A site that mixes acidic and basic side chains poses an awkward chemical problem: a binder must complement both, and make up for the water that polar groups lose on burial. The site here was a largely helical, polar surface of the NTP pyrophosphohydrolase MazG putative catalytic core domain-containing protein from the Patescibacteria group, and the binder was a nanobody. However reasonable they look, all structures and binding effects below were computed rather than measured.

Target sequence: MKTIQEWQKIISEATNRKFPNNVNKSQMDRVKSIKEQLEDVENSLKVEQGLLKNDDHAHQDPDHRIAALIANIFILAEMRGSKIEKELEKVLSWFQQTKV

Starting nanobody: QVQLVESGGGLVQAGGSLRLSCAASGRTSSIRATGWFRQAPGKEREIVGAIKRSTGRTYYADSVRGRVTISRDYAQNTVYLQMNSLKPEDTAVYYCAAMLPGAGGISDDQDYYEYWGQGTQVTVSS

In silico complex, binder last:
């Protein structure tokens, strides 16, 4: 089983191997890509819910679209050297706080 | 595999109109976006515009905005580029290209287009 940090590195390396010019793209270029992937998630769910017609043969599984979005987020995190597992623990701790 | 074939190029007088077609075959269901690009002699290839398969959202380069329209047919196997008010500087070889899922790029970036047609010549005379 791969850790989040292992996935972050492996996805980024594979993507850069396929698209070598990625090394020249900015973090803001990756943010634009993330926005496009999120739109794909939204539209796949709208089709599933009957809010958009599925008028092509290429409709993608929403779970596959979610995975593609996560992969793009991992690429941005790797560009930043982020420790996402550590940051997720902080987020979890915040949600679990019980204060009066 | 995806194969793309452009058609509809030719000679046209300035101010005229032309409609290019991009016919896709093979695993066309895997296309995320279709882009139109052009290359004039001695110049780098540049985007004209693109259409996202899932939404029909379009992008147009500033140099052609207001003069071109990208559309697709019901079957999603053909994408069109309608060009109006043509100018001599629009003279170029026009290519269509396909971006597949998982590329992680934006639709106006030619680096993420994996499949390319062989091109169709458009010549605009003054």
């Amino acid at each position: 089983m791969k850790t989040i940090q292992e996935w972050q590195k492996i996805i980024s390396e594979a993507t850069n191997r396929k698209f070598p010019n990625n090394v020249n793209k900015s973090q803001m270029d990756r943010v634009k890509s993330i926005k496009e992937q999120l739109e794909d998630v939204e539209n796949s769910l709208k089709v599933e819910q009957g809010l958009l017609k599925n008028d092509d043969h290429a409709h993608q599984d929403p779970d596959h679209r979610i995975a593609a979005l996560i992969a793009n987020i991992f690429i941005l995190a790797e560009m930043r050297g982020s420790k996402i597992e550590k940051e997720l623990e902080k987020v979890l701790s915040w949600f679990q706080q019980t204060k009066v | 595999q995806v194969q793309l074939v452009e058609s509809g190029g030719g000679l046209v007088q300035a101010g005229g109109s032309l409609r290019l077609s991009c016919a896709a075959s093979g695993r066309t269901s895997s296309i995320r976006a279709t882009g139109w690009f052009r290359q004039a002699p001695g110049k780098e290839r540049e985007i004209v515009g693109a259409i996202k398969r899932s939404t029909g959202r379009t992008y147009y380069a500033d140099s052609v905005r207001g003069r071109v329209t990208i559309s697709r047919d019901y079957a999603q196997n053909t994408v069109y580029l309608q060009m109006n008010s043509l100018k001599p500087e629009d003279t170029a070889v026009y290519y269509c290209a396909a971006m597949l899922p998982g590329a992680g790029g934006i639709s106006d970036d030619q680096d993420y287009y994996e499949y390319w047609g062989q091109g169709t010549q458009v010549t605009v005379s003054s």

Numbering runs sequentially along each chain, without an antibody scheme. In the starting model, the binding loops CDR1 and CDR2 presented Arg32, Lys52 and Arg57 to an acidic stretch of the target comprising Glu36, Glu39 and Asp40. CDR3 reversed the polarity, setting Asp109 and Asp111 against target Lys25 and Glu114 against target Lys18. Each variant was made from, and compared with, the best design so far, called the working design.

The first variant combined p.Ser107His and p.Tyr112Val in CDR3, and predicted binding was reduced. Binder Ser107 had hydrogen-bonded to target Glu36 through both backbone and side chain, while Tyr112 had rested against target Phe19 and hydrogen-bonded to Asn22. The variant could not be placed reliably on the target, and the loss could not be assigned to either change.

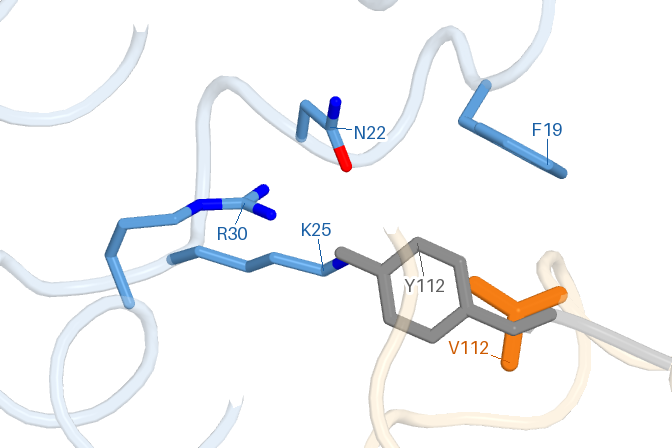
The p.Tyr112Val change, with the old side chain in gray, the new one in orange, and target Phe19, Asn22, Lys25 and Arg30 in blue. The close-ups each come from a single predicted structure, whose polar contacts are dashed; the text follows the consensus of the predictions, so the two can differ.

With p.Arg57Asn in CDR2, predicted binding was essentially unchanged. Arginine had formed a salt bridge with target Glu39, whereas the shorter, neutral asparagine found no lasting partner. That bridge appeared dispensable, but with nothing gained the working design kept Arg57.

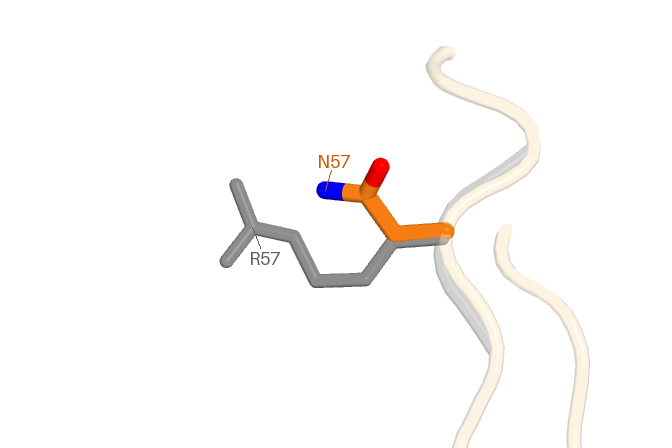
The p.Arg57Asn change, with the old binder laid onto the new pose and no target residue near enough to draw.

The CDR2 change p.Arg53Val had a neutral predicted effect. Arginine had only grazed target His57, and valine settled against Asp56 instead. A small hydrocarbon group probably had little to offer this polar target loop, and the change was not kept.

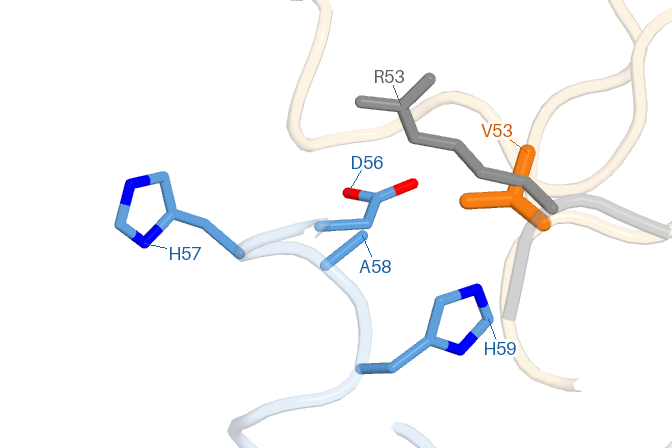
The p.Arg53Val change beside target Asp56, His57, Ala58 and His59.

In CDR3, p.Tyr112Pro gave a poorer predicted binder. Proline has neither the aromatic ring that had met target Phe19 nor a hydroxyl to offer Asn22, and it restricts the backbone. Any of these differences could have mattered, since no dependable complex emerged to separate them.

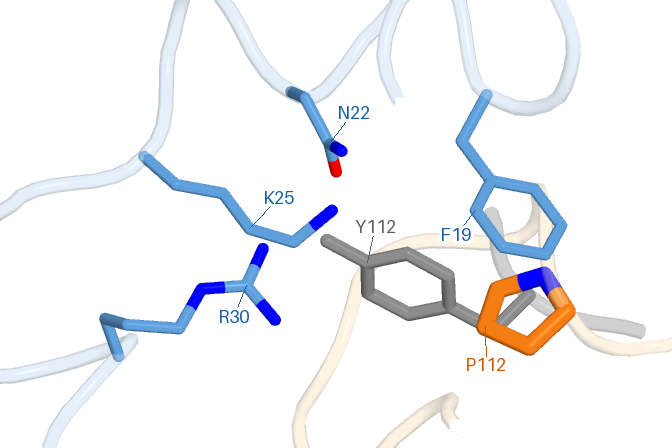
The p.Tyr112Pro change among target Phe19, Asn22, Lys25 and Arg30.

When p.Asp109Thr and p.Tyr112Trp were made together in CDR3, the modelled interface deteriorated. Threonine removed a charge that had paired with target Lys25, and tryptophan put a larger ring with different hydrogen-bonding geometry where tyrosine had met Phe19 and Asn22. The new binding geometry was uncertain, as was each change's share of the loss.

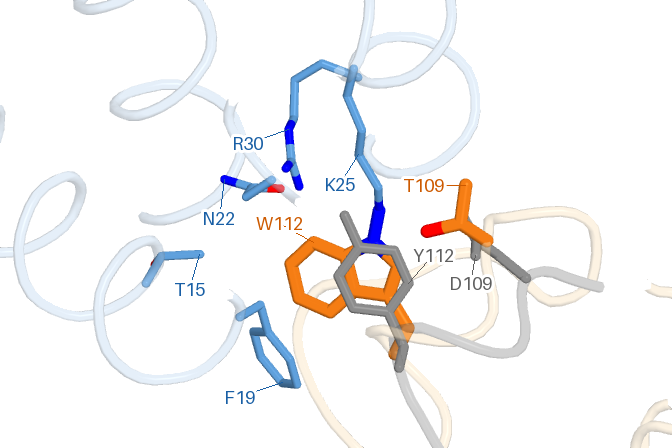
The p.Tyr112Trp and p.Asp109Thr changes with target Thr15, Phe19, Asn22, Lys25 and Arg30.

For the CDR3 pair p.Gly104Tyr and p.Asp111Ser, the predicted effect was negative. The backbone of binder Gly104 had hydrogen-bonded to target Ser33, and Asp111 had engaged target Asn21 and Lys25. Crowding by the new ring and loss of the salt bridge were both plausible causes, but the variant's placement was too doubtful to interpret.

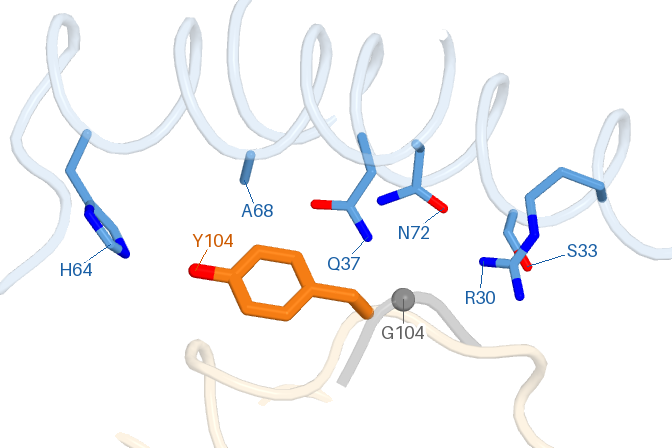
The p.Gly104Tyr change with target Arg30, Ser33, Gln37, His64, Ala68 and Asn72.

The change p.Arg53Asn in CDR2 left predicted binding about where it was. Asparagine brushed target His57 and Ala58, much as arginine had brushed His57. Elsewhere, binder Asp111 gained packing against target Lys25 to no evident benefit, and the starting sequence remained the working design.

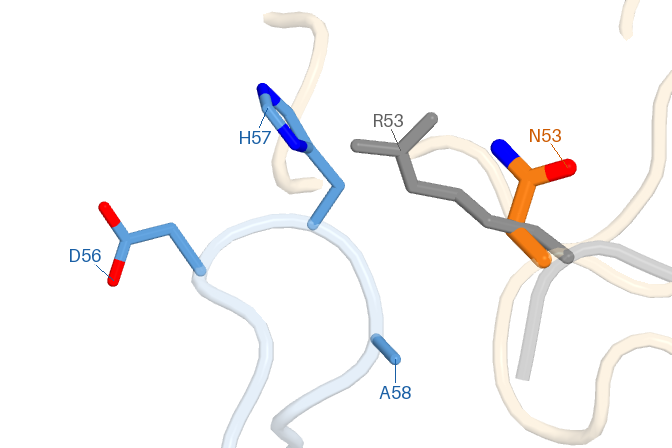
The p.Arg53Asn change near target Asp56, His57 and Ala58.

With p.Ile106Pro in CDR3, predicted binding was improved. Isoleucine had lain against target Lys32, Ser33 and Glu36, and proline kept only the contacts with Lys32 and Ser33, so added packing did not explain the gain. Its ring may have held the loop in a shape suited to the target helix. Pro106 entered the working design.

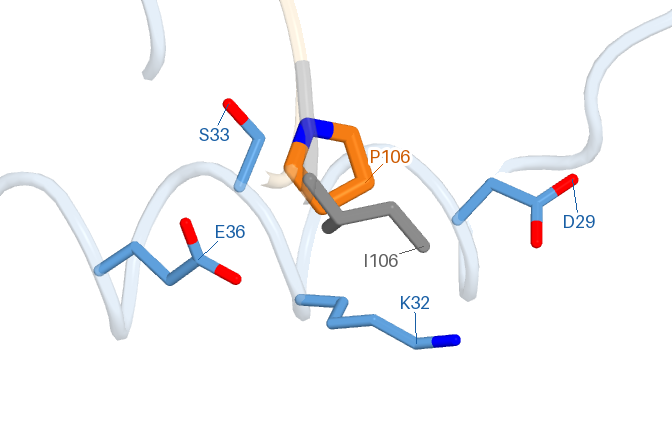
The p.Ile106Pro change with target Asp29, Lys32, Ser33 and Glu36.

A variant carrying p.Asp109Arg in CDR3 was expected to be a much weaker binder. Aspartate had formed a salt bridge with target Lys25, and reversing its charge presumably exchanged attraction for repulsion. No trustworthy bound arrangement was found.

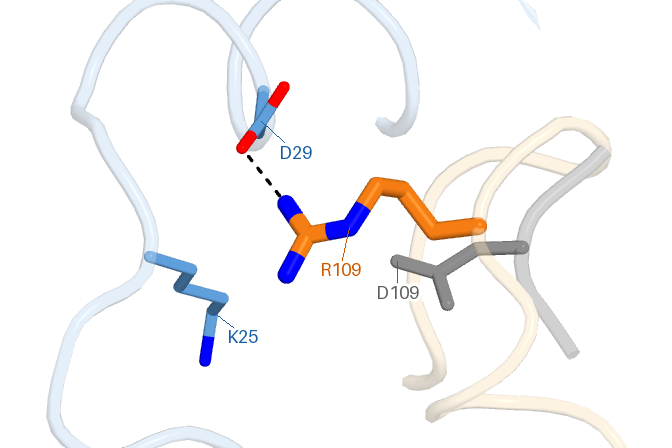
The p.Asp109Arg change near target Lys25 and Asp29.

The CDR2 change p.Arg53Asn recurred, now alongside Pro106, and predicted binding was about the same. In this working design, Arg53 lay against target Asp56 and formed a salt bridge with it. Asparagine scarcely reached that residue, and binder Thr55 lost its contact with target Asn43. These interactions seemed to contribute little overall, and Arg53 stayed.

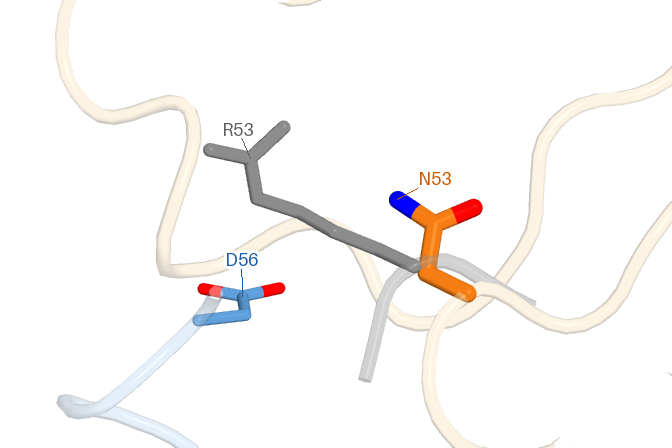
The p.Arg53Asn change beside target Asp56.

Combining p.Pro106Tyr and p.Tyr112Arg in CDR3 produced a far poorer predicted binder. A bulky ring replaced the compact proline that had sat on target Lys32 and Ser33, while a cation replaced the tyrosine that had contacted Phe19, Asn22 and Lys25. An altered loop shape or repulsion from Lys25 could have contributed, but there was no credible pose in which to check.

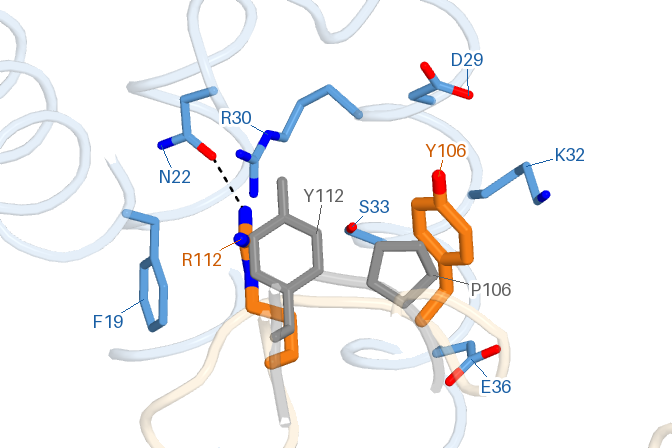
The p.Pro106Tyr and p.Tyr112Arg changes with target residues including Phe19, Asn22, Lys32 and Ser33.

The predicted effect of p.Asp109Ile in CDR3 was strongly negative. Isoleucine could not replace the salt bridge to target Lys25, and the model gave no secure placement. Because a neutral side chain was very costly here, as a positive one had been, losing the carboxylate seemed the likeliest common cause.

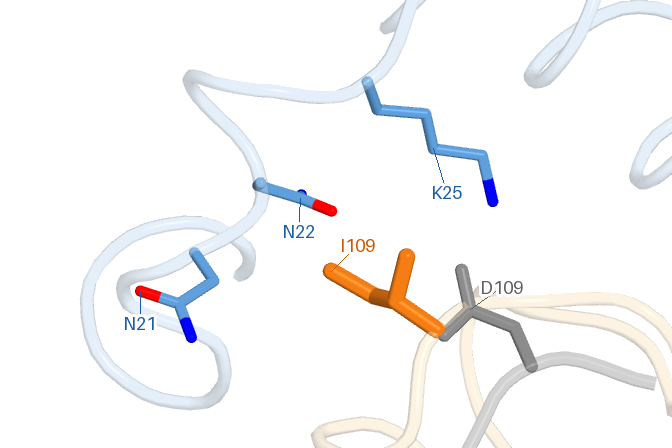
The p.Asp109Ile change with target Asn21, Asn22 and Lys25.

When p.Arg32Tyr in CDR1 was paired with p.Ser54Gly in CDR2, the modelled interface improved. Binder Arg32 had formed a salt bridge with target Asp40 but sat close to the like charge of target Arg65. Tyrosine hydrogen-bonded to Asp40 and lay against it without that repulsion. Binder Ser54 had only skimmed target Lys53 and Gln60, whereas glycine made a backbone hydrogen bond to Asp56, perhaps through a closer approach. Binder Thr55 also shifted from target Asn43 to Leu52. Neither change could be credited alone, and both were carried forward.

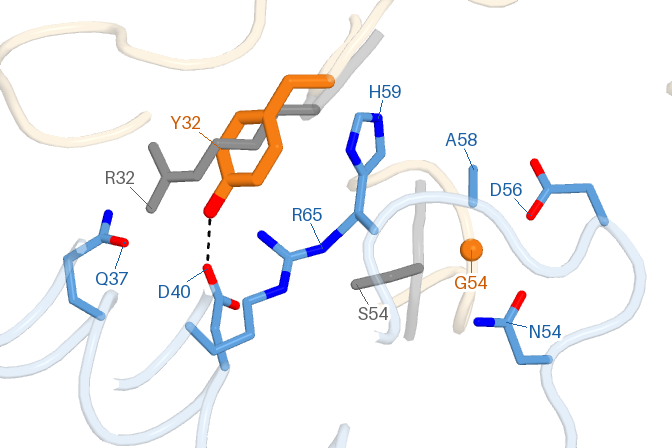
The p.Arg32Tyr and p.Ser54Gly changes with target residues including Asp40, Asp56 and Arg65.

After p.Tyr112Leu in CDR3, predicted binding was sharply reduced. Tyrosine had nestled against target Phe19 and Lys25 while hydrogen-bonding to Asn22, and the leucine variant had no well-defined pose. Hydrophobicity alone appeared insufficient, consistent with the earlier replacements here, all of which had lacked tyrosine's combination of a flat ring and a hydroxyl.

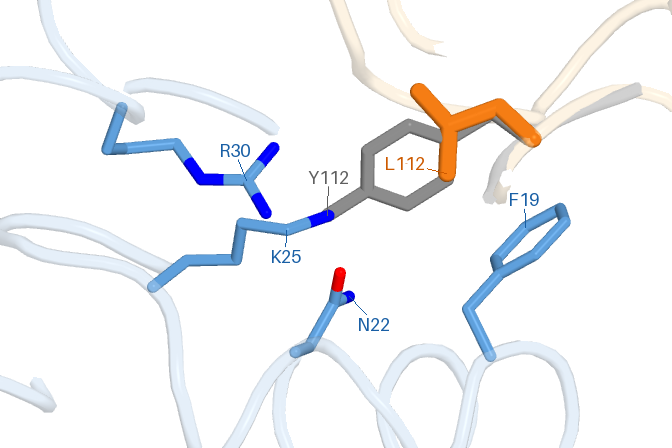
The p.Tyr112Leu change among target Phe19, Asn22, Lys25 and Arg30.

In CDR2, p.Thr55Ser made no appreciable difference to predicted binding. Threonine had leaned on target Leu52, while serine, a methyl group smaller, made only glancing contact with Asn43. The Leu52 contact therefore looked minor, and the working design was left as it was.

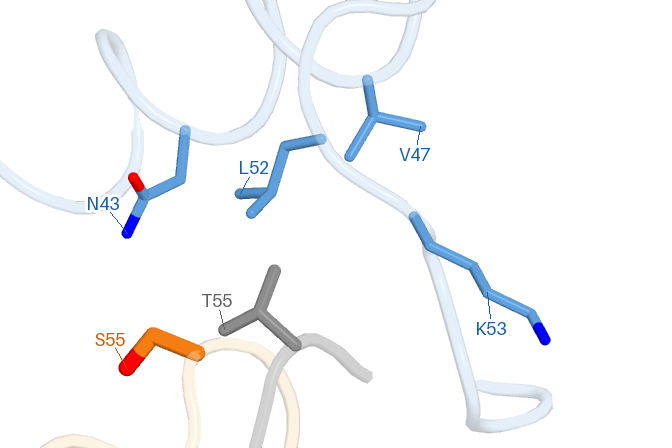
The p.Thr55Ser change with target Asn43, Val47, Leu52 and Lys53.

The CDR1 variant p.Tyr32Gln was a comparable predicted binder. Glutamine gave up tyrosine's hydrogen bond and packing with target Asp40 and only lightly touched Asp40 and Arg65. This suggested that the earlier paired gain owed less to the ring than to removing the positive charge, introducing Gly54, or both. Tyr32 was retained.

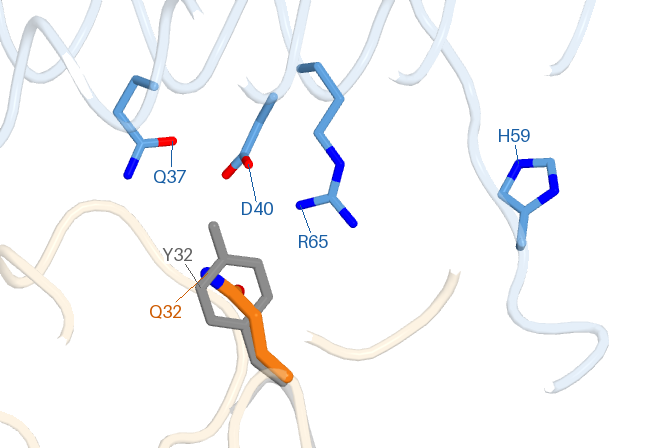
The p.Tyr32Gln change near target Gln37, Asp40, His59 and Arg65.

With p.Gly105Val in CDR3, the nanobody was expected to be a weaker binder. Glycine had made marginal contact with target Arg30 and Ser33. Valine reached Phe19, and binder Gly104 gained a backbone hydrogen bond to target Ser33, so the contacts did not account for the loss. A branched residue may have strained a turn that glycine adopted easily.

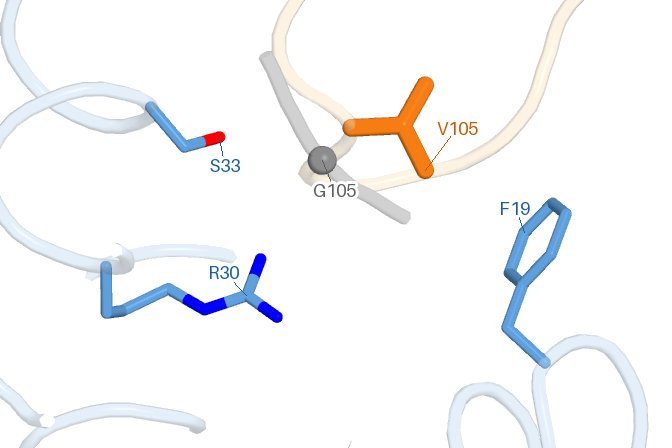
The p.Gly105Val change with target Phe19, Arg30 and Ser33.

For p.Pro101Glu in CDR3, the predicted effect was positive. Proline had made no consistent contact with the target, whereas glutamate formed a salt bridge with Arg65. The gain probably came from giving a countercharge to the same target arginine that had once faced binder Arg32. Glu101 joined the working design.

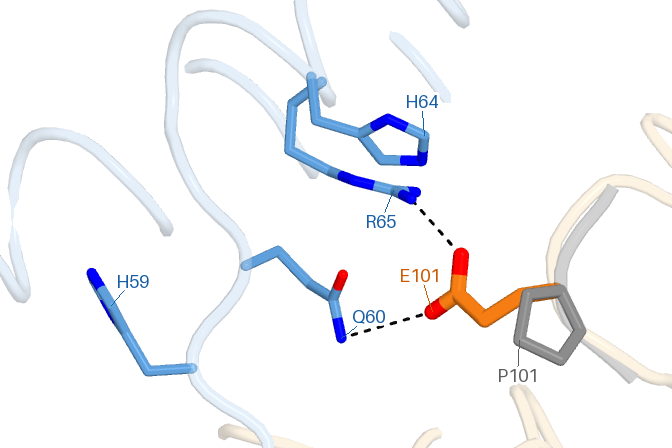
The p.Pro101Glu change with target His59, Gln60, His64 and Arg65.

Under p.Ser107Asp in CDR3, the modelled interface deteriorated severely. Serine's backbone and side-chain hydrogen bonds to target Glu36 gave way to a salt bridge with Lys32. Binder Pro106 lost its packing against target Lys32 and Ser33, and binder Gly104 lost its backbone bond to target Arg30. New salt bridges from binder Lys52 and Arg57 to target Glu39 and Glu36, respectively, did not compensate, nor did renewed contact between binder Thr55 and target Asn43. Repulsion between the aspartate and Glu36 may have pushed this stretch of CDR3 off the helix.

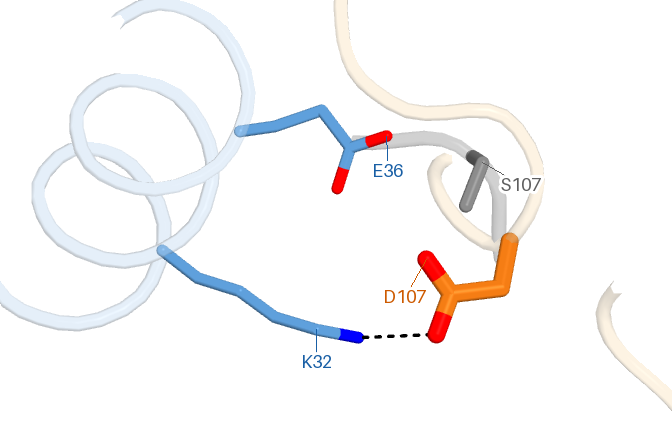
The p.Ser107Asp change beside target Lys32 and Glu36.

The best design overall carried p.Arg32Tyr, p.Ser54Gly, p.Pro101Glu and p.Ile106Pro. It was a far better predicted binder than the starting nanobody, and its interface was modelled with confidence.

Final nanobody: QVQLVESGGGLVQAGGSLRLSCAASGRTSSIYATGWFRQAPGKEREIVGAIKRGTGRTYYADSVRGRVTISRDYAQNTVYLQMNSLKPEDTAVYYCAAMLEGAGGPSDDQDYYEYWGQGTQVTVSS

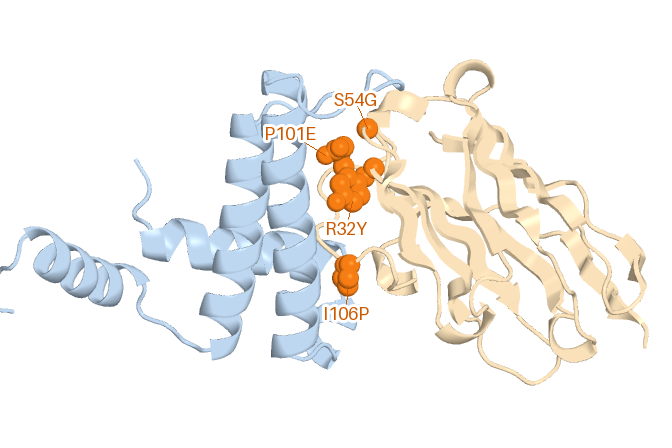
The whole final complex, with the target in pale blue, the binder in pale orange and the side chains that differ from the start as orange spheres.

Against this target, the predictions favored an interface carried by CDR3. They called for tyrosine at binder position 112 to meet target Phe19 and Asn22, a carboxylate at 109 for target Lys25, and a small, neutral hydrogen-bond donor, serine, at 107 for target Glu36. They also preferred glycine at 105 and proline at 106 along the target helix, and glutamate at 101 opposite target Arg65. Binder Gly104 and Asp111 looked worth keeping, although they were only changed together.

Outside CDR3, the predictions favored a neutral polar residue at binder position 32 together with glycine at 54, while positions 53, 55 and 57 tolerated the replacements tried. The changes to avoid were replacing Tyr112, removing or reversing the charge of Asp109, putting an acid beside target Glu36, and adding bulk at Gly105. In these models, new contacts did not make up for disturbing the fit of CDR3.